# Mutating a nanobody against cytochrome b5

The starting design was a 125-residue nanobody modelled against cytochrome b5, a small electron-transfer protein, from Schizophora flies. All structures were predicted, and every effect on binding was computed from them rather than measured.

Target sequence: MSKEISLAEVKKHNKSEDLWVVIEDKVYDLTKFLHEHPGGEDSLISVAGRNGTREFVDVGHSQEAREIMKKFLIGNLAASDIKKPSVGGGK

Starting nanobody: DVQLVESGGGLVQPGGSLRLSCAASGRTFGISLMGWFRQAPGKEREFVVAILRAGITFDAVSLEGRFTISRDNAKNTVYLQINSLRPEDTAVYYCASTNYVDLDRLLRPEGYDYWGQGTLVTVSS

Here is the predicted structure of the unmutated complex.
């Protein structure tokens, strides 16, 4: 059973020895995956403690990579922190 | 720079067990992921199991947990424990390593930079 985790809580985990990220509204603990791997997934390191969905999607990771990520899943982003798409064109 | 040497292969009976070793030498300080692949006659090289320096493991689902990897970072060595051996496990087993984990190729030979020469495991029928 997955727990809800607020974005504020995720932000506390922004160091190489304690590193969480949000990807597609899910929270992952990547500490052991990234901290001890020189030259690991650089796009994910840059988003420590933050929402890294764009960076993850921009790489174009395979479904196989997404299945591997489940090893690090610790919860879902709290519903109140889920970003909605921007409205309209005139931004 | 990294050399990988497998050992521990041989002839075993169905239902038996084997423990393979892979010792890394050379520029080993950068090794991030080590794993095992196997290649049966006439087949492509198949992912078996891999382990990160931190001890997190990735297993081929089709092998039903009969293959267990462990890592001794002080010796730069990984071990593959193979239990409940079956004739279809007959293959050359290759140790592989990489300094840079690629999530999209972690379960694929293309994700690994360094390879051993292989050790033959034969399970008698």
């Amino acid at each position: 059973m997955s727990k809800e985790i607020s974005l504020a809580e995720v932000k506390k985990h922004n160091k190489s020895e304690d590193l969480w990220v949000v990807i597609e509204d899910k929270v992952y603990d990547l500490t052991k995956f990234l901290h001890e791997h020189p030259g690991g997934e650089d796009s994910l390191i840059s988003v420590a403690g933050r929402n890294g969905t764009r960076e993850f999607v921009d790489v174009g990771h395979s479904q196989e990579a997404r299945e591997i990520m489940k090893k690090f899943l610790i919860g879902n982003l709290a519903a109140s922190d889920i970003k909605k798409p921007s409205v309209g064109g005139g931004k | 720079d990294v050399q990988l040497v497998e050992s521990g292969g041989g002839l075993v009976q169905p239902g038996g067990s084997l423990r393979l070793s892979c010792a890394a030498s050379g520029r080993t300080f950068g090794i991030s992921l080590m794993g095992w692949f196997r290649q049966a006659p006439g087949k492509e090289r198949e992912f078996v199991v891999a382990i990160l320096r931190a001890g997190i493991t990735f297993d081929a689902v089709s092998l039903e947990g009969r293959f267990t990897i462990s890592r001794d970072n002080a010796k730069n060595t990984v071990y593959l424990q193979i239990n409940s051996l079956r004739p279809e496990d007959t293959a050359v087993y290759y140790c592989a390593s990489t300094n840079y984990v690629d999530l999209d190729r972690l379960l694929r030979p293309e994700g690994y930079d360094y390879w051993g020469q292989g050790t033959l495991v034969t399970v008698s029928s």

Numbering runs sequentially along each chain, without an antibody scheme.

In the binder's CDR2, L52, A54, I56 and F58 covered target K32, F33, I68, K71 and F72. From CDR3, L103 nestled among target F33, A65, I68 and M69, its backbone hydrogen-bonded to E41. Nearby, binder D104 hydrogen-bonded to target H61 and S62, binder R108 formed a salt bridge with target E64, and binder D102 lay near target E41.

## R53→I and L103→F

With R53→I and L103→F, the modelled interaction got weaker. Binder R53 had only grazed target E36 and H37, whereas L103 had occupied a largely hydrophobic pocket. Phenylalanine may have been too bulky there, but the mutant had no reliable pose to confirm this.

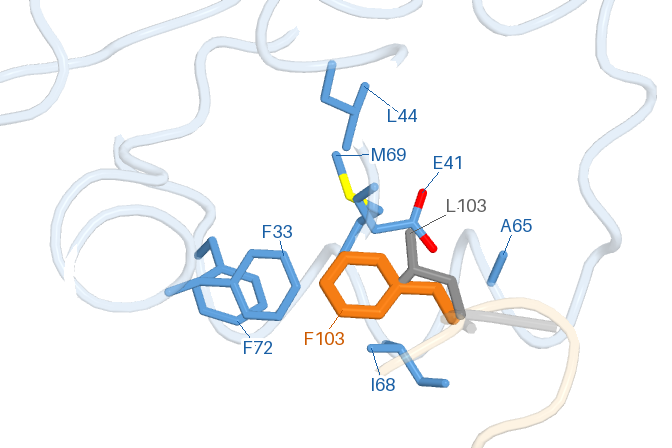
L103→F among target F33, A65, I68 and M69, with the old side chain gray, the new one orange and target residues blue. Dashes in these pictures mark polar contacts in a single prediction; the description keeps to bonds found in a majority of the models.

## A54→Y, D102→R and D104→Q

Combining A54→Y, D102→R and D104→Q was predicted to be severely damaging, and no dependable pose emerged. Arginine might have complemented target E41, but tyrosine may have crowded target K32, and the longer glutamine may have missed aspartate's hydrogen bonds to target H61 and S62.

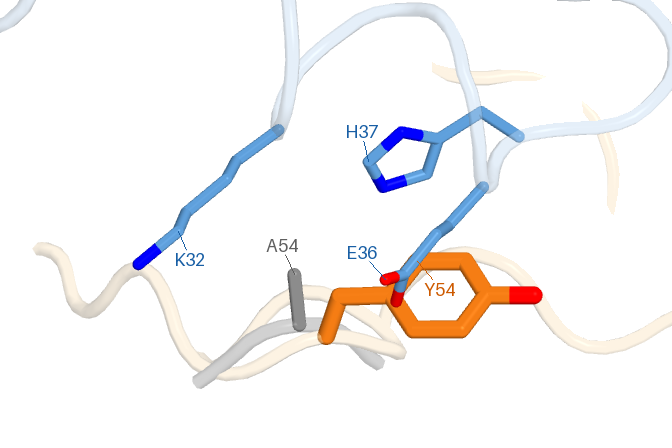
A54→Y near target K32, E36 and H37, overlaid on the template's pose.

## V101→W, D104→Q and L106→Y

Predicted binding fell sharply with V101→W, D104→Q and L106→Y. Binder V101 and L106 had rested on target F33 and I68, respectively, where large rings may not have fitted. The hydrogen bonds of binder D104 were also at stake, and the new contacts could not be established.

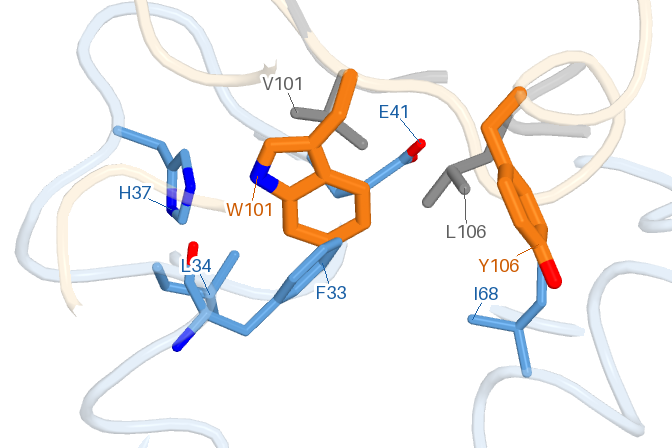
V101→W and L106→Y near target F33 and I68, overlaid on the template's pose.

## S32→R, F58→L and L106→M

S32→R, F58→L and L106→M together were predicted to diminish binding. The binder's F58 ring had spanned target I68, K71 and F72, and leucine offered less surface. In CDR1, arginine replaced a small serine beside target H37. With the pose uncertain, no single mutation could be blamed.

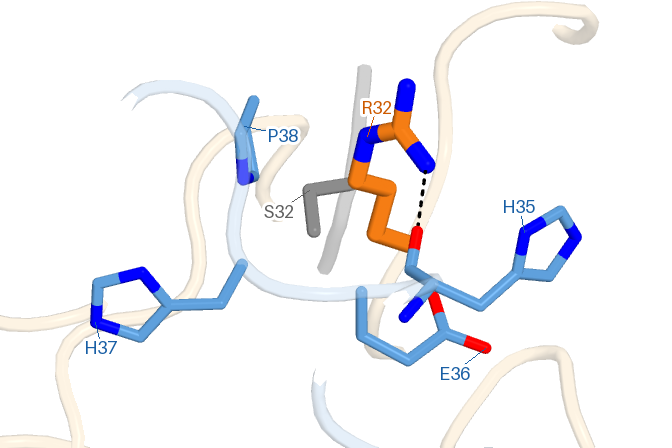
S32→R beside target H35, E36, H37 and P38.

## M34→S, N99→G and L107→R

The modelled interaction became much weaker with M34→S, N99→G and L107→R, and the mutant could not be placed reliably. The old contacts explained little, since these binder residues had at most brushed the target. Losing M34, typically a core residue, or adding a flexible glycine may have loosened the loops.

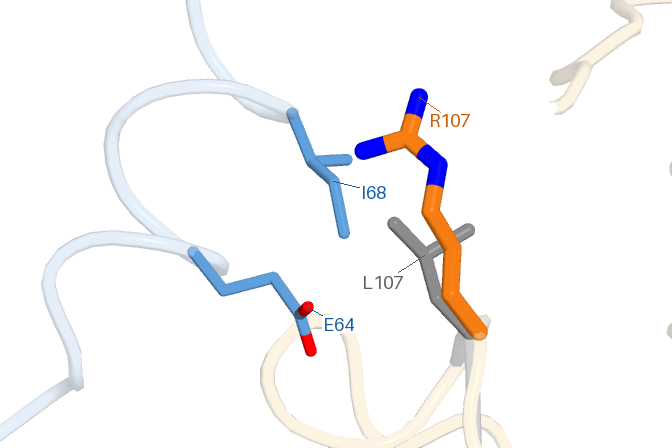
L107→R near target E64 and I68, overlaid on the template's pose.

## L103→I and D104→P

Pairing L103→I with D104→P was predicted to be highly damaging. Isoleucine branches closer to the backbone than leucine and may have fitted the pocket poorly. Proline restricts the backbone and cannot reproduce aspartate's side-chain hydrogen bonds. No trustworthy pose was available to test either explanation.

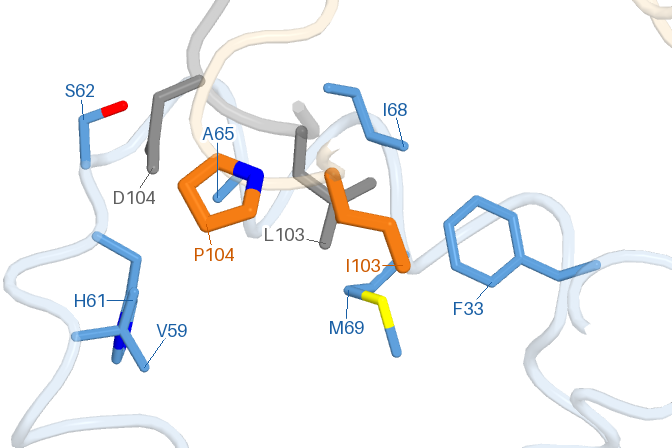
L103→I and D104→P with target F33, H61, S62 and I68.

## I56→V and D102→L

I56→V with D102→L was predicted to boost binding, and this mutant became the template. Valine kept isoleucine's contacts with target K32 and F72. Leucine only skimmed target G40 and E41, but it removed a negative charge beside that glutamate. Relief of repulsion was the likelier explanation, although neither mutation was tried alone.

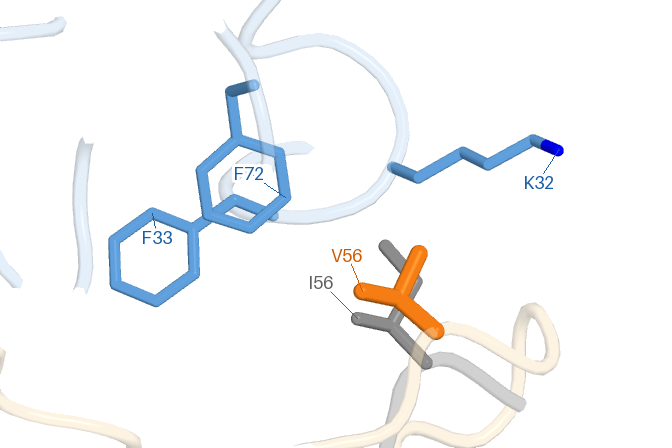
I56→V against target K32, F33 and F72.

## A54→S, L106→I and R108→H

The modelled interaction grew stronger with A54→S, L106→I and R108→H, and all were carried forward. Serine stayed against target K32 and added a hydrogen bond to its backbone. Isoleucine reached target F33 as well as I68. Histidine exchanged the salt bridge to target E64 for a hydrogen bond and packing. Any of these could have contributed.

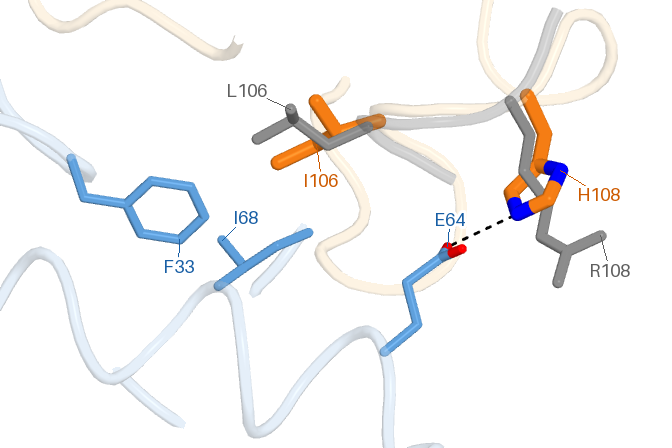
L106→I and R108→H with target F33, E64 and I68.

## G30→Q, Y100→P and L103→V

G30→Q, Y100→P and L103→V were predicted to diminish binding greatly, leaving no credible pose. Binder G30 had made no lasting contact, but Y100 had lain on target G39, and proline may have bent CDR3 there. Valine was probably too short to fill the pocket as leucine had.

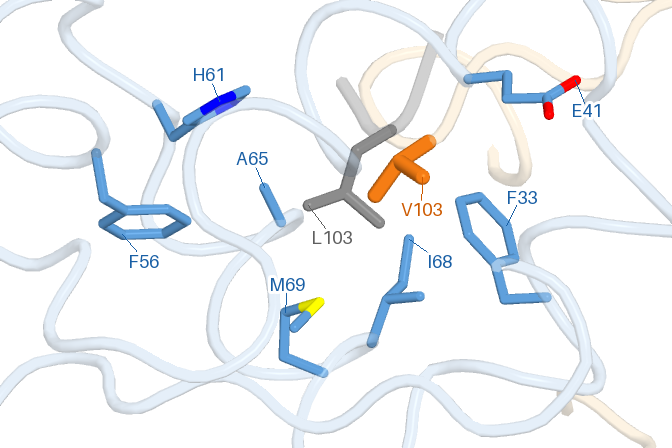
L103→V among target F33, H61, A65, I68 and M69.

## D104→N, R105→T and I106→M

The set D104→N, R105→T and I106→M was predicted to be advantageous and entered the template. Asparagine kept the hydrogen bonds to target S62 and traded contact with H61 for a bond to the G60 backbone, plausibly because its amide can donate hydrogen bonds as aspartate cannot. Methionine retained the packing against target F33 and I68, while binder position 105 made no stable contact before or after.

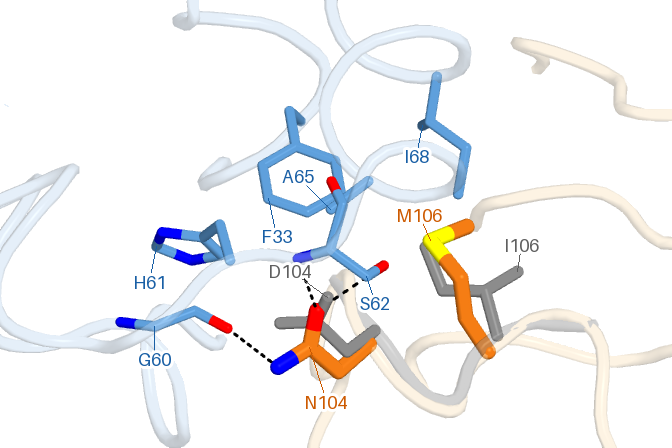
D104→N and I106→M with target F33, G60, S62 and I68.

## V56→R and V101→W

Introducing V56→R and V101→W made the modelled interaction far weaker, with no settled pose. Binder V56 had touched target K32, K71 and F72, so arginine probably faced repulsion from the lysines. Tryptophan may again have been too large beside target F33.

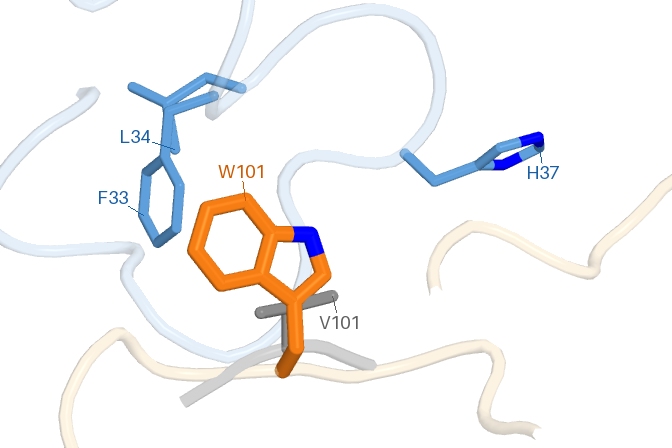
V101→W near target F33, L34 and H37, overlaid on the template's pose.

## R53→L, L103→I and L107→W

A large predicted loss of binding followed R53→L, L103→I and L107→W. Binder L107 by now lay against target E64 and I68, where tryptophan may have clashed, and the pocket leucine was again replaced. The mutant's placement was too doubtful to separate these effects.

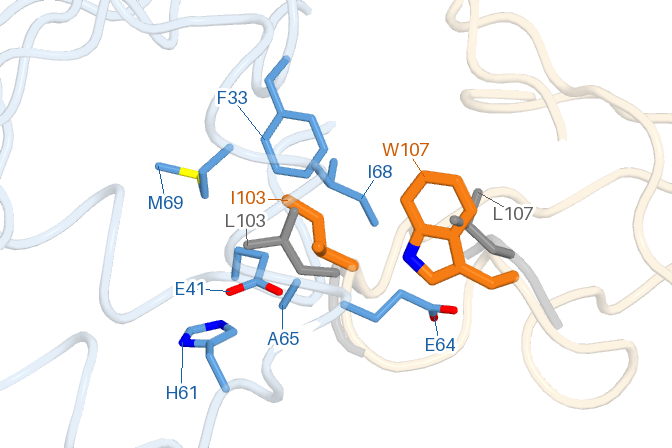
L103→I and L107→W near target F33, E64 and I68, overlaid on the template's pose.

## S54→N, V56→I and F58→I

In CDR2, S54→N, V56→I and F58→I were predicted to be very damaging, and the pose was unresolved. Isoleucine at binder position 56 had been accommodated in the starting design. Suspicion therefore fell more on losing the ring against target I68, K71 and F72, or serine's bond to target K32.

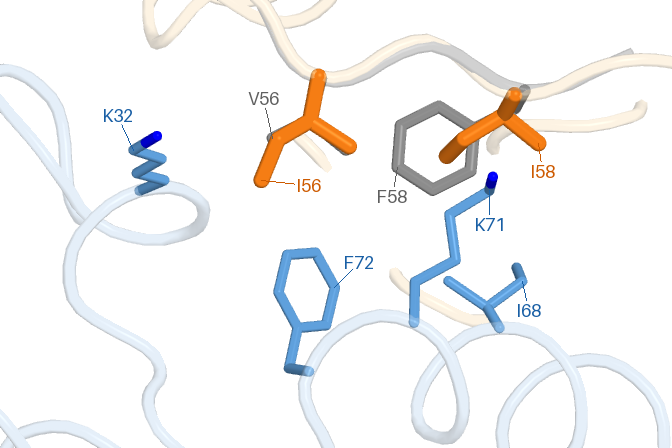
V56→I and F58→I near target K32, I68, K71 and F72, overlaid on the template's pose.

## V56→M and Y100→S

With V56→M and Y100→S, the modelled interaction weakened markedly. Methionine kept target F72 but lost valine's contacts with K32 and K71. Serine merely brushed target P38, G39 and G40, where tyrosine had lain against G39. Both loops thus lost packing, suggesting that compact valine and a broad ring suited these surfaces.

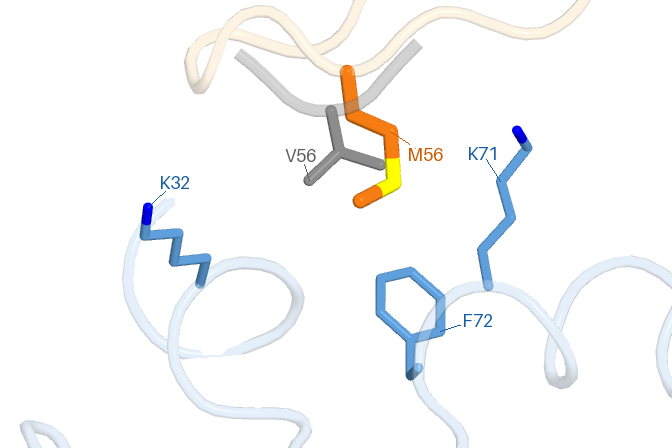
V56→M beside target K32, K71 and F72.

## L102→D, N104→D and T105→Y

L102→D, N104→D and T105→Y were predicted to diminish binding. Binder D102 gave up the packing that leucine had by then gained on target G40 and returned a negative charge to the vicinity of E41. Binder D104 regained target H61 but lost G60, and Y105 found no steady partner. The result fitted renewed repulsion without isolating it.

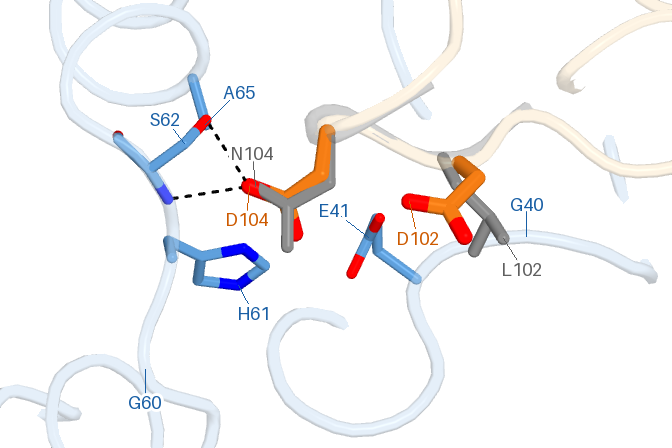
L102→D and N104→D with target G40, E41, G60, H61 and S62.

## V101→I, L102→K and N104→A

Computed binding dropped steeply with V101→I, L102→K and N104→A. Isoleucine reached target H37 in addition to F33, but lysine made no lasting contact, even with target E41. Alanine lost the hydrogen bonds to target G60 and S62, plausibly the greatest cost.

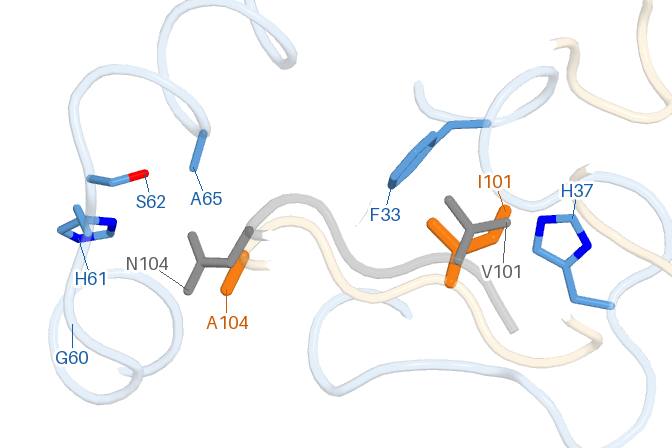
V101→I and N104→A with target F33, H37, G60 and S62.

## The final design

The best design was the template completed by D104→N, R105→T and I106→M. Relative to the start, it carried A54→S, I56→V, D102→L, D104→N, R105→T, L106→M and R108→H. Its modelled interaction was much stronger, and its interface was predicted with confidence.

Final sequence: DVQLVESGGGLVQPGGSLRLSCAASGRTFGISLMGWFRQAPGKEREFVVAILRSGVTFDAVSLEGRFTISRDNAKNTVYLQINSLRPEDTAVYYCASTNYVLLNTMLHPEGYDYWGQGTLVTVSS

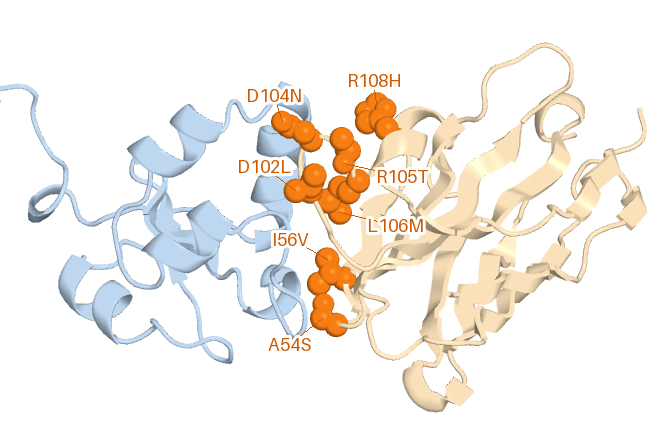
The final complex, with the target pale blue, the binder pale orange and side chains that differ from the start as orange spheres.

Because mutations always came in groups, preferences at single positions remained inferences. The predictions favored a hydrophobic center, with binder L103 in the pocket formed by target F33, A65, I68 and M69, and the binder's F58 ring against target I68, K71 and F72. Around these, they favored compact valines at binder positions 56 and 101, tyrosine at 100 and a nonaromatic hydrophobic residue at 106.

At the edges, they favored hydrogen-bonding side chains: binder S54 for the backbone of target K32, N104 for target G60 and S62, and H108 for target E64. Binder position 102 fared best uncharged beside target E41. The changes to avoid, as modelled, were replacing binder L103 or F58, adding large rings at 101, 106 or 107, placing a positive charge at 56, and removing the short polar side chain at 104.